# Mutants of a minibinder against a CoA-binding domain protein

The target is a CoA-binding domain-containing protein from the Terrabacteria group.

Target sequence: MSINLNQDDTAMREVLTQGRVIALVGYSNKPERASYQVGQFLRNVGYRVYPVNPAFTGIDGQSCYPNLTAIPEPIDIVNVFRRSEYLAEIVEEAIAVQAKTVWAQSGIFDAQAAEIALNGGLNIAMNCCIKIEYYRLNIPIHP

Starting binder: QNGYEELYEEMLREFERRRREAEEDEREFLKAMEQNFIKLYYRLRERGKTPEEIGLTFYYFLQ

The two are predicted to dock like this:
Amino acid sequence: MSINLNQDDTAMREVLTQGRVIALVGYSNKPERASYQVGQFLRNVGYRVYPVNPAFTGIDGQSCYPNLTAIPEPIDIVNVFRRSEYLAEIVEEAIAVQAKTVWAQSGIFDAQAAEIALNGGLNIAMNCCIKIEYYRLNIPIHP
Amino acid sequence: QNGYEELYEEMLREFERRRREAEEDEREFLKAMEQNFIKLYYRLRERGKTPEEIGLTFYYFLQ
């Protein structure tokens, strides 16, 4: 059952507690960027984080995947740090690889993308920070 | 009550500082993150959290 997580703390807690594998779309290797800092946080609390950047060839020398299909295991959460205009395309890719949830970070919102996600069987969160919600919901550290 | 106002102003100053040092595309993201945290701040206040507890949340978020 797909859920709009922004309206359901119980579902959001479940997604964060059960998830293990996160694809972080829009990753940056610059320490001052939020996508780097959130990525470090997610690893520190026990998630396996796969950085994804559509411009993979332009970020040579980093362990980074060009798209979701290149990730070698099932994805629980697609965490998005791309502008809202890219969200629908990312949701379609997440559906195609059978990810469970798309989580768009602060300021990233697209009502059409949310409709596509829910109709495609994905949980969706938009315009919220996964690090903030992890703390707010008292999620246990993953082994 | 003064603790809440002091924390709120500290939060705004920290986000302003980060935006000032950031590239343009990151500034928009930081503004959205600030709005996300302001909503959380008021929610935590309504639930009876102290300024100290909310401050720990804010500090943890910014690490």

All structures and outcomes here are computed predictions, not measurements, and real binding may differ.

## Helix 2 beside target Ile132 and Ser106

Binder Phe37, in helix 2, rests against target Ile132. Does Phe37His reduce the binder's predicted hold?

Yes, greatly, so the starting design remains the baseline. The model finds no reliable placement for the mutant. Histidine is smaller and more polar than phenylalanine, and probably a poor partner for a nonpolar isoleucine.

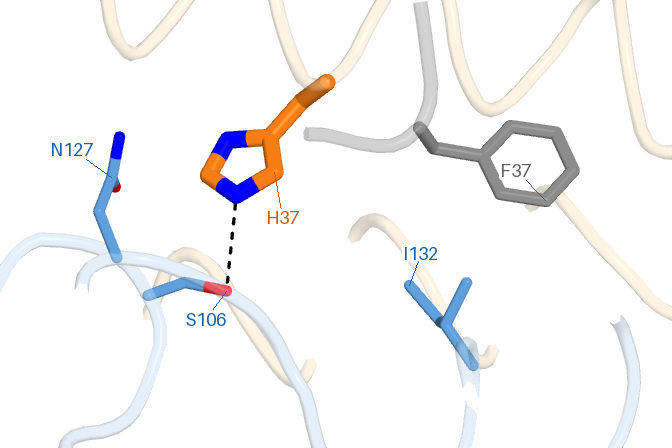
Phe37His, with the old side chain in gray, the new one in orange, and target Ser106, Asn127 and Ile132 in blue. Only one of the repeated predictions is pictured each time, with dashes for its possible hydrogen bonds; the description keeps to bonds found in a majority of the models.

Binder Asn36 hydrogen-bonds to the target's Ser106 and Asn127 backbone. In the model, does Asn36Leu tighten or loosen the complex?

It loosens the modelled complex sharply and is dropped. No dependable docking remains, likely because leucine's side chain can make neither hydrogen bond.

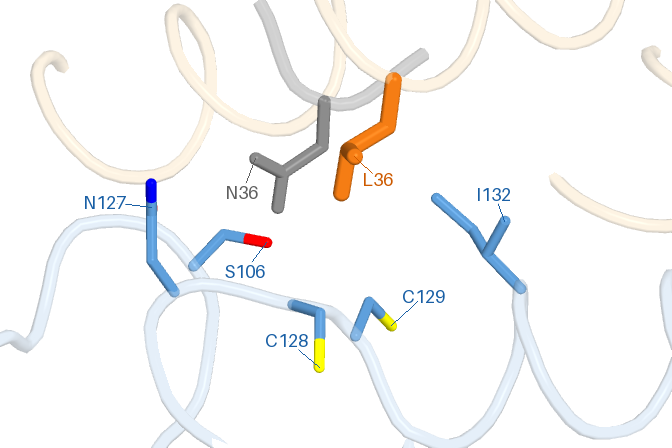
Asn36Leu with target Ser106, Asn127 and Cys129.

## Helix 3 and the binder's acidic patch

Binder Tyr60, in helix 3, lies against target Phe41 and Tyr135, and its backbone hydrogen-bonds to target Lys131. Is the Tyr60Lys mutant predicted to be stronger or weaker than the baseline?

Stronger, by prediction, and it becomes the baseline. Lys60 keeps only the Tyr135 contact, so the contacts do not explain the gain. A flexible, charged side chain may simply suit this spot better than a ring.

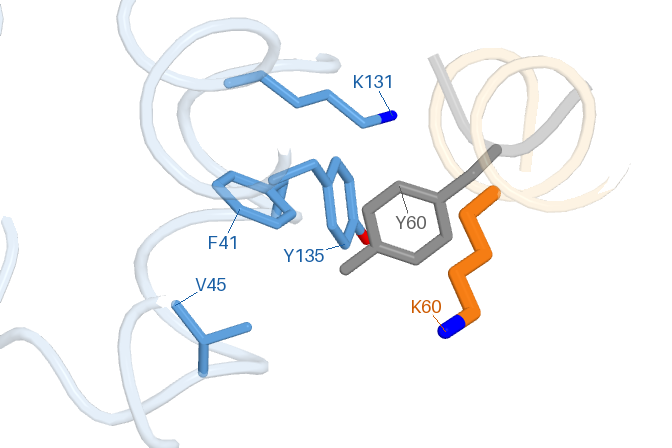
Tyr60Lys with target Phe41, Lys131 and Tyr135.

Binder Asp25, in helix 2, forms a salt bridge with target Arg33. What is the verdict on Asp25Glu: tighter, looser or the same?

Predicted binding is looser, so Asp25 stays. Glu25 only grazes target Arg33 and Arg83. Binder Glu23 also loses its bridge to Arg33, although binder Met33 gains contact with target Cys129. With the charge unchanged, the extra length probably upsets the salt bridge geometry.

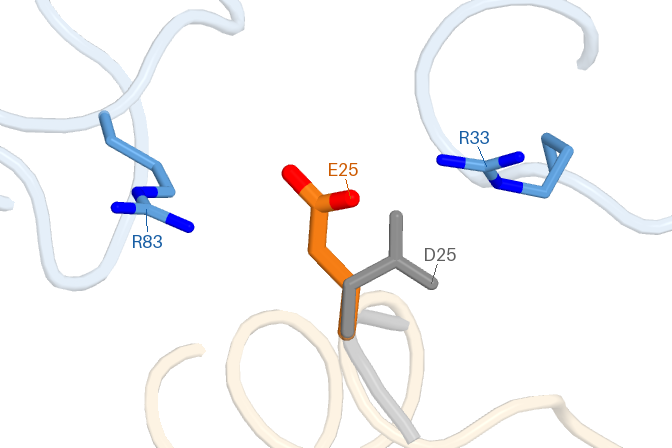
Asp25Glu with target Arg33 and Arg83.

Binder Thr57, in helix 3, just brushes target Tyr135. Does Thr57Met weaken the expected grip?

Yes, the expected grip weakens, and Thr57 is kept. Met57 does reach target Tyr135 and Arg136, and binder Arg18 gains a hydrogen bond to target Gln37. Meanwhile, binder Phe29 trades target Ala34 and Ser106 for Ile108. These changes give no clear cause, but they show that new contacts need not improve a design.

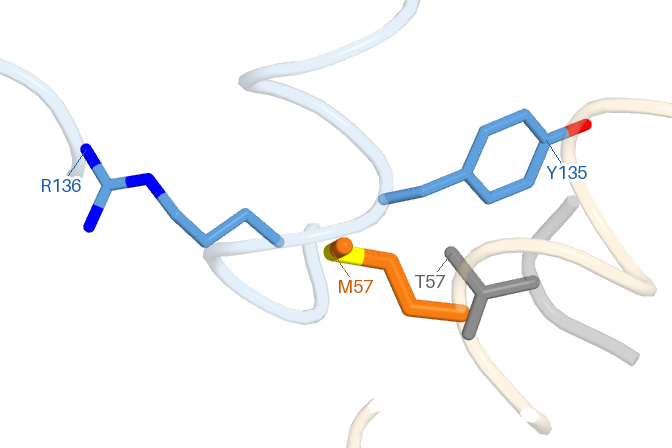
Thr57Met with target Tyr135 and Arg136.

## The middle of helix 2 and the end of helix 3

In the baseline, binder Asn36 nestles against target Ser106 while making both its hydrogen bonds. Does Asn36Gln tighten or loosen the computed complex?

The computed complex is far looser, and the mutation is discarded. The binder's position becomes uncertain. Glutamine keeps the amide but carries it one carbon farther out, probably too far to meet the same partners.

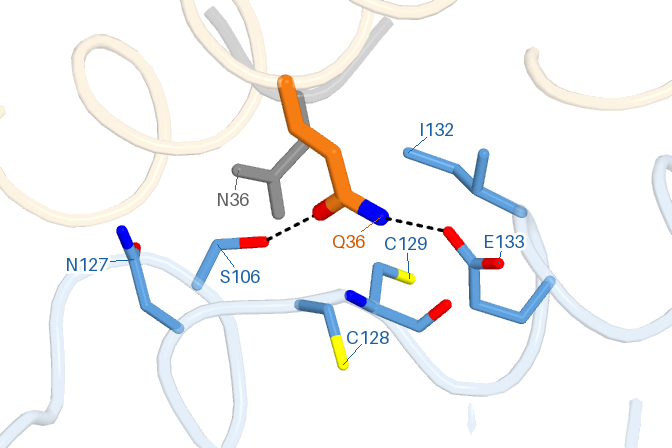
Asn36Gln with target Ser106, Asn127, Cys129 and Glu133.

Asn36Thr offers a hydroxyl to those partners, the target's Ser106 and Asn127 backbone. Which describes this mutant, a stronger binder than the baseline or a weaker one?

A much weaker one in the prediction, so Asn36 stays. No trustworthy bound arrangement emerges. With leucine, glutamine and threonine all faring badly, the site appears to need both asparagine's amide and its exact reach.

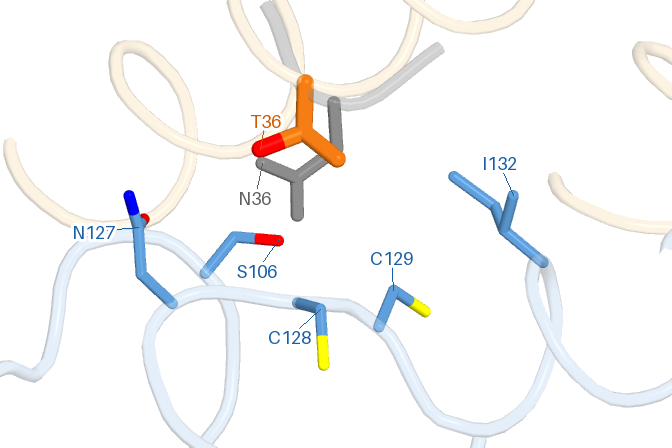
Asn36Thr with target Ser106, Asn127 and Cys129.

Binder Leu62, in helix 3, has no consistent contact with the target. Is binding with Leu62Glu tighter, looser or the same?

Far looser, the model predicts, and the baseline stands. The mutant cannot be placed with confidence, which lost contacts do not explain. Leucine may support the binder's own fold in a way that a charged residue cannot.

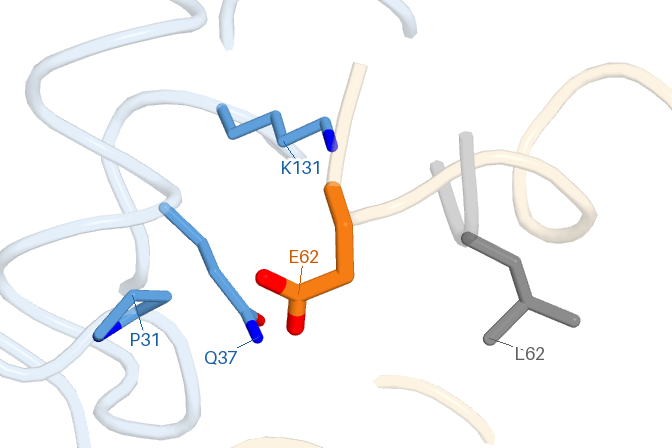
Leu62Glu, overlaid on the earlier design's pose, with target Pro31, Gln37 and Lys131.

Binder Phe61 presses on target Lys131 and Ile132, and its backbone hydrogen-bonds to Lys131. Does Phe61Tyr reduce the predicted hold?

Yes, and the mutation is not kept. Tyr61 makes only glancing contact with target Lys131 and Tyr135. The added hydroxyl probably makes the ring too long or too polar to sit beside Ile132.

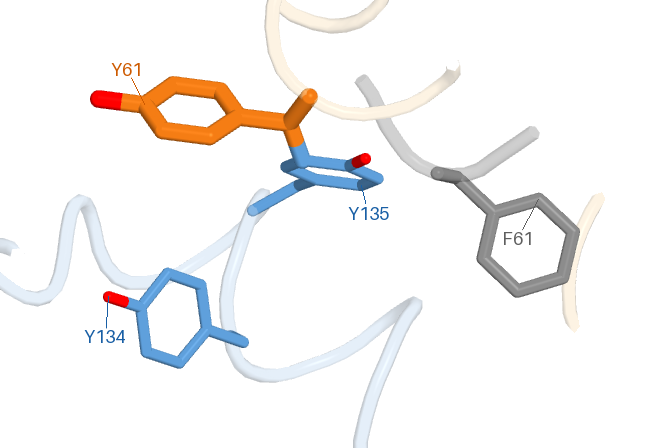
Phe61Tyr, with the old binder overlaid on the new pose, beside target Tyr134 and Tyr135.

Binder Ala32, in helix 2, sits against target Ser106. Does Ala32Thr tighten or loosen the modelled complex?

It loosens the modelled complex severely, so Ala32 remains. The mutant has no convincing docked position. Threonine's branched side chain likely needs more room than this target loop allows.

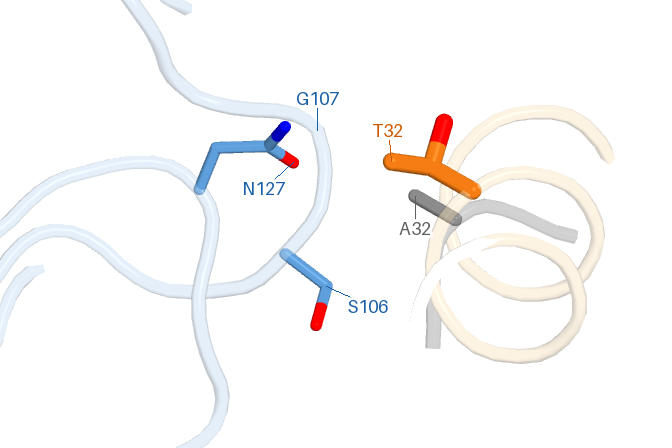
Ala32Thr with target Ser106, Gly107 and Asn127.

## Along the target helix from Lys131 to Arg136

Binder Lys60 leans on target Tyr135. Does Lys60Met make a stronger or a weaker binder than the baseline?

A weaker one is predicted, and Lys60 stays. Met60 touches the same tyrosine, so the contacts do not separate them. Since lysine outdoes both tyrosine and methionine, its charge or its ease in water may be what matters.

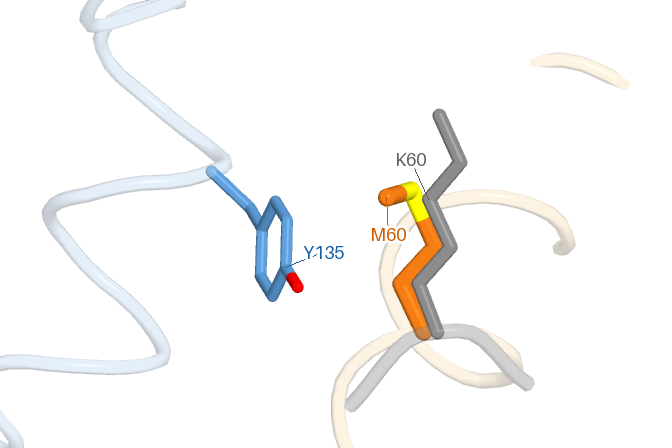
Lys60Met with target Tyr135.

Binder Arg43, in helix 2, lies near another positive charge, target Arg136. What is the verdict on Arg43Trp: tighter, looser or the same?

Predicted binding is tighter, and this mutant becomes the baseline. Trp43 lies against Arg136, probably replacing repulsion with a favorable contact between an aromatic ring and arginine. Binder Phe29 also shifts from target Ala34 and Ser106 to Ile108, but it does so in the poorer Thr57Met mutant too, so that shift alone is an unlikely cause.

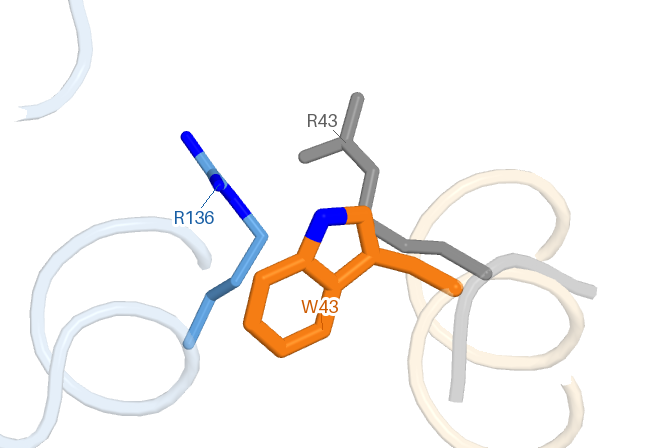
Arg43Trp with target Arg136.

In this baseline, binder Leu62 only skims target Lys131. Does Leu62Lys lessen the computed hold?

Yes, drastically, so Leu62 is retained. The model cannot settle on a bound arrangement. Both charges fare badly here, which suggests a need for a nonpolar side chain, perhaps to keep helix 3 in place.

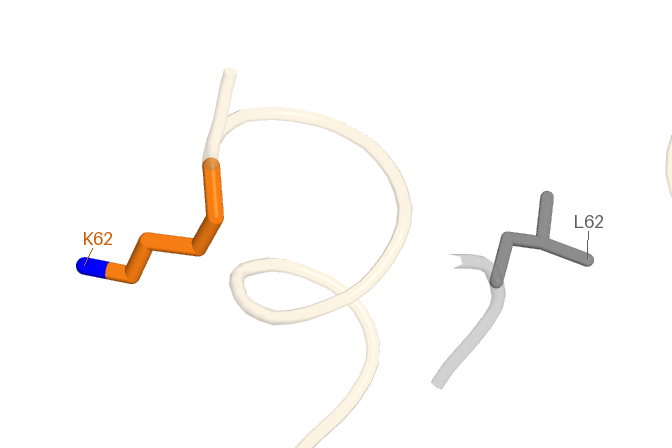
Leu62Lys, overlaid on the earlier design's pose, with no target residue near enough to draw.

Binder Phe61 still contacts target Lys131 and Ile132. In the model, does Phe61Ile tighten or loosen the complex?

It tightens the modelled complex and joins the baseline. Ile61 keeps both contacts and the backbone hydrogen bond, and adds target Tyr135. The gain comes despite binder Glu23 nearing the similarly charged target Glu32. A compact, nonpolar side chain seems to fit better than either aromatic ring.

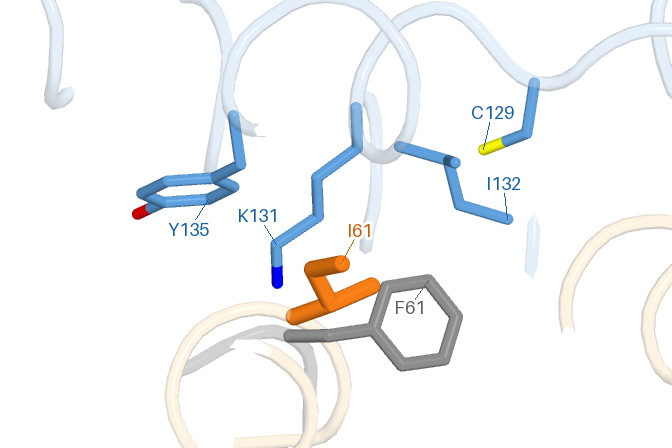
Phe61Ile with target Cys129, Lys131, Ile132 and Tyr135.

## The nonpolar face of helix 2

Binder Phe37 still rests on target Ile132. Is the Phe37Met mutant stronger or weaker than the baseline?

It is predicted to bind more strongly and is carried forward. Met37 keeps the Ile132 contact and binder Met33 now joins it there, while binder Ile61 stops packing against target Lys131. Methionine is nonpolar, unlike histidine, and more flexible than phenylalanine, which may let both side chains settle around Ile132.

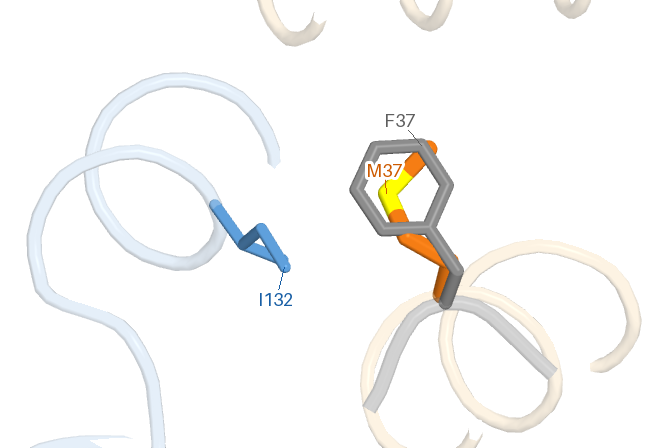
Phe37Met with target Ile132.

Binder Ala32 remains against target Ser106. Is binding with Ala32Gln tighter, looser or the same?

Much looser in the prediction, so the baseline is unchanged. As with threonine, no reliable complex emerges, again suggesting too little room for a larger, polar side chain.

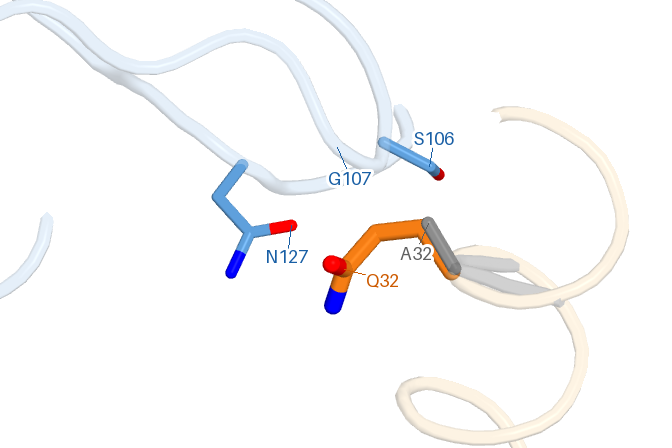
Ala32Gln, overlaid on the earlier design's pose, with target Ser106, Gly107 and Asn127.

## The whole interface

The best design combines Phe37Met, Arg43Trp, Tyr60Lys and Phe61Ile. It is predicted to bind far better than the start, with a confidently modelled interface.

Its sequence: QNGYEELYEEMLREFERRRREAEEDEREFLKAMEQNMIKLYYWLRERGKTPEEIGLTFYKILQ

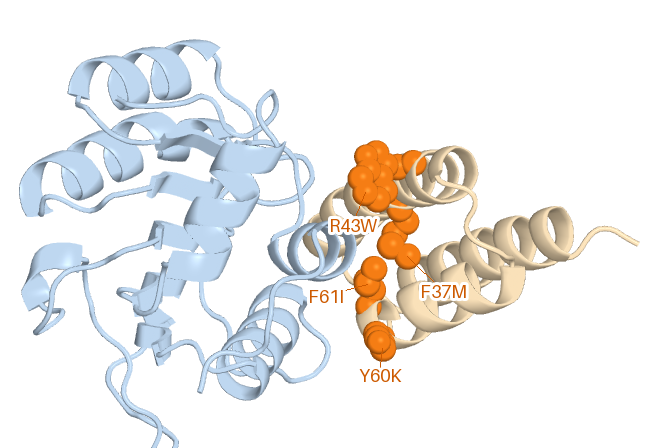
The final complex, with the target in pale blue, the binder in pale orange and the mutated side chains as orange spheres.

What do the predictions favor against this target?

They favor acidic binder residues around target Arg33: Glu23, Asp25 and Glu26, with the shorter acid at 25. Beside target Ser106, they favor a small Ala32 and the precise amide of Asn36, which in the best design also bonds to the backbone of target Asn127 and Cys129. Binder Phe29, never varied, covers target Ala34, Phe81 and Ser106.

Target Ile132 is best surrounded by nonpolar, nonaromatic side chains, here the binder's Met33, Met37, Leu40 and Ile61. Nearby, binder Trp43 suits target Arg136, binder Lys60 suits target Tyr135, and the binder's C-terminal backbone hydrogen-bonds to target Lys131.

On the binder, the predictions argue against enlarging Ala32, replacing Asn36, putting polar rings at 37 or 61, using methionine at 57 or 60, and leaving arginine at 43. They also disfavor either charge at 62, even though that position hardly meets the target.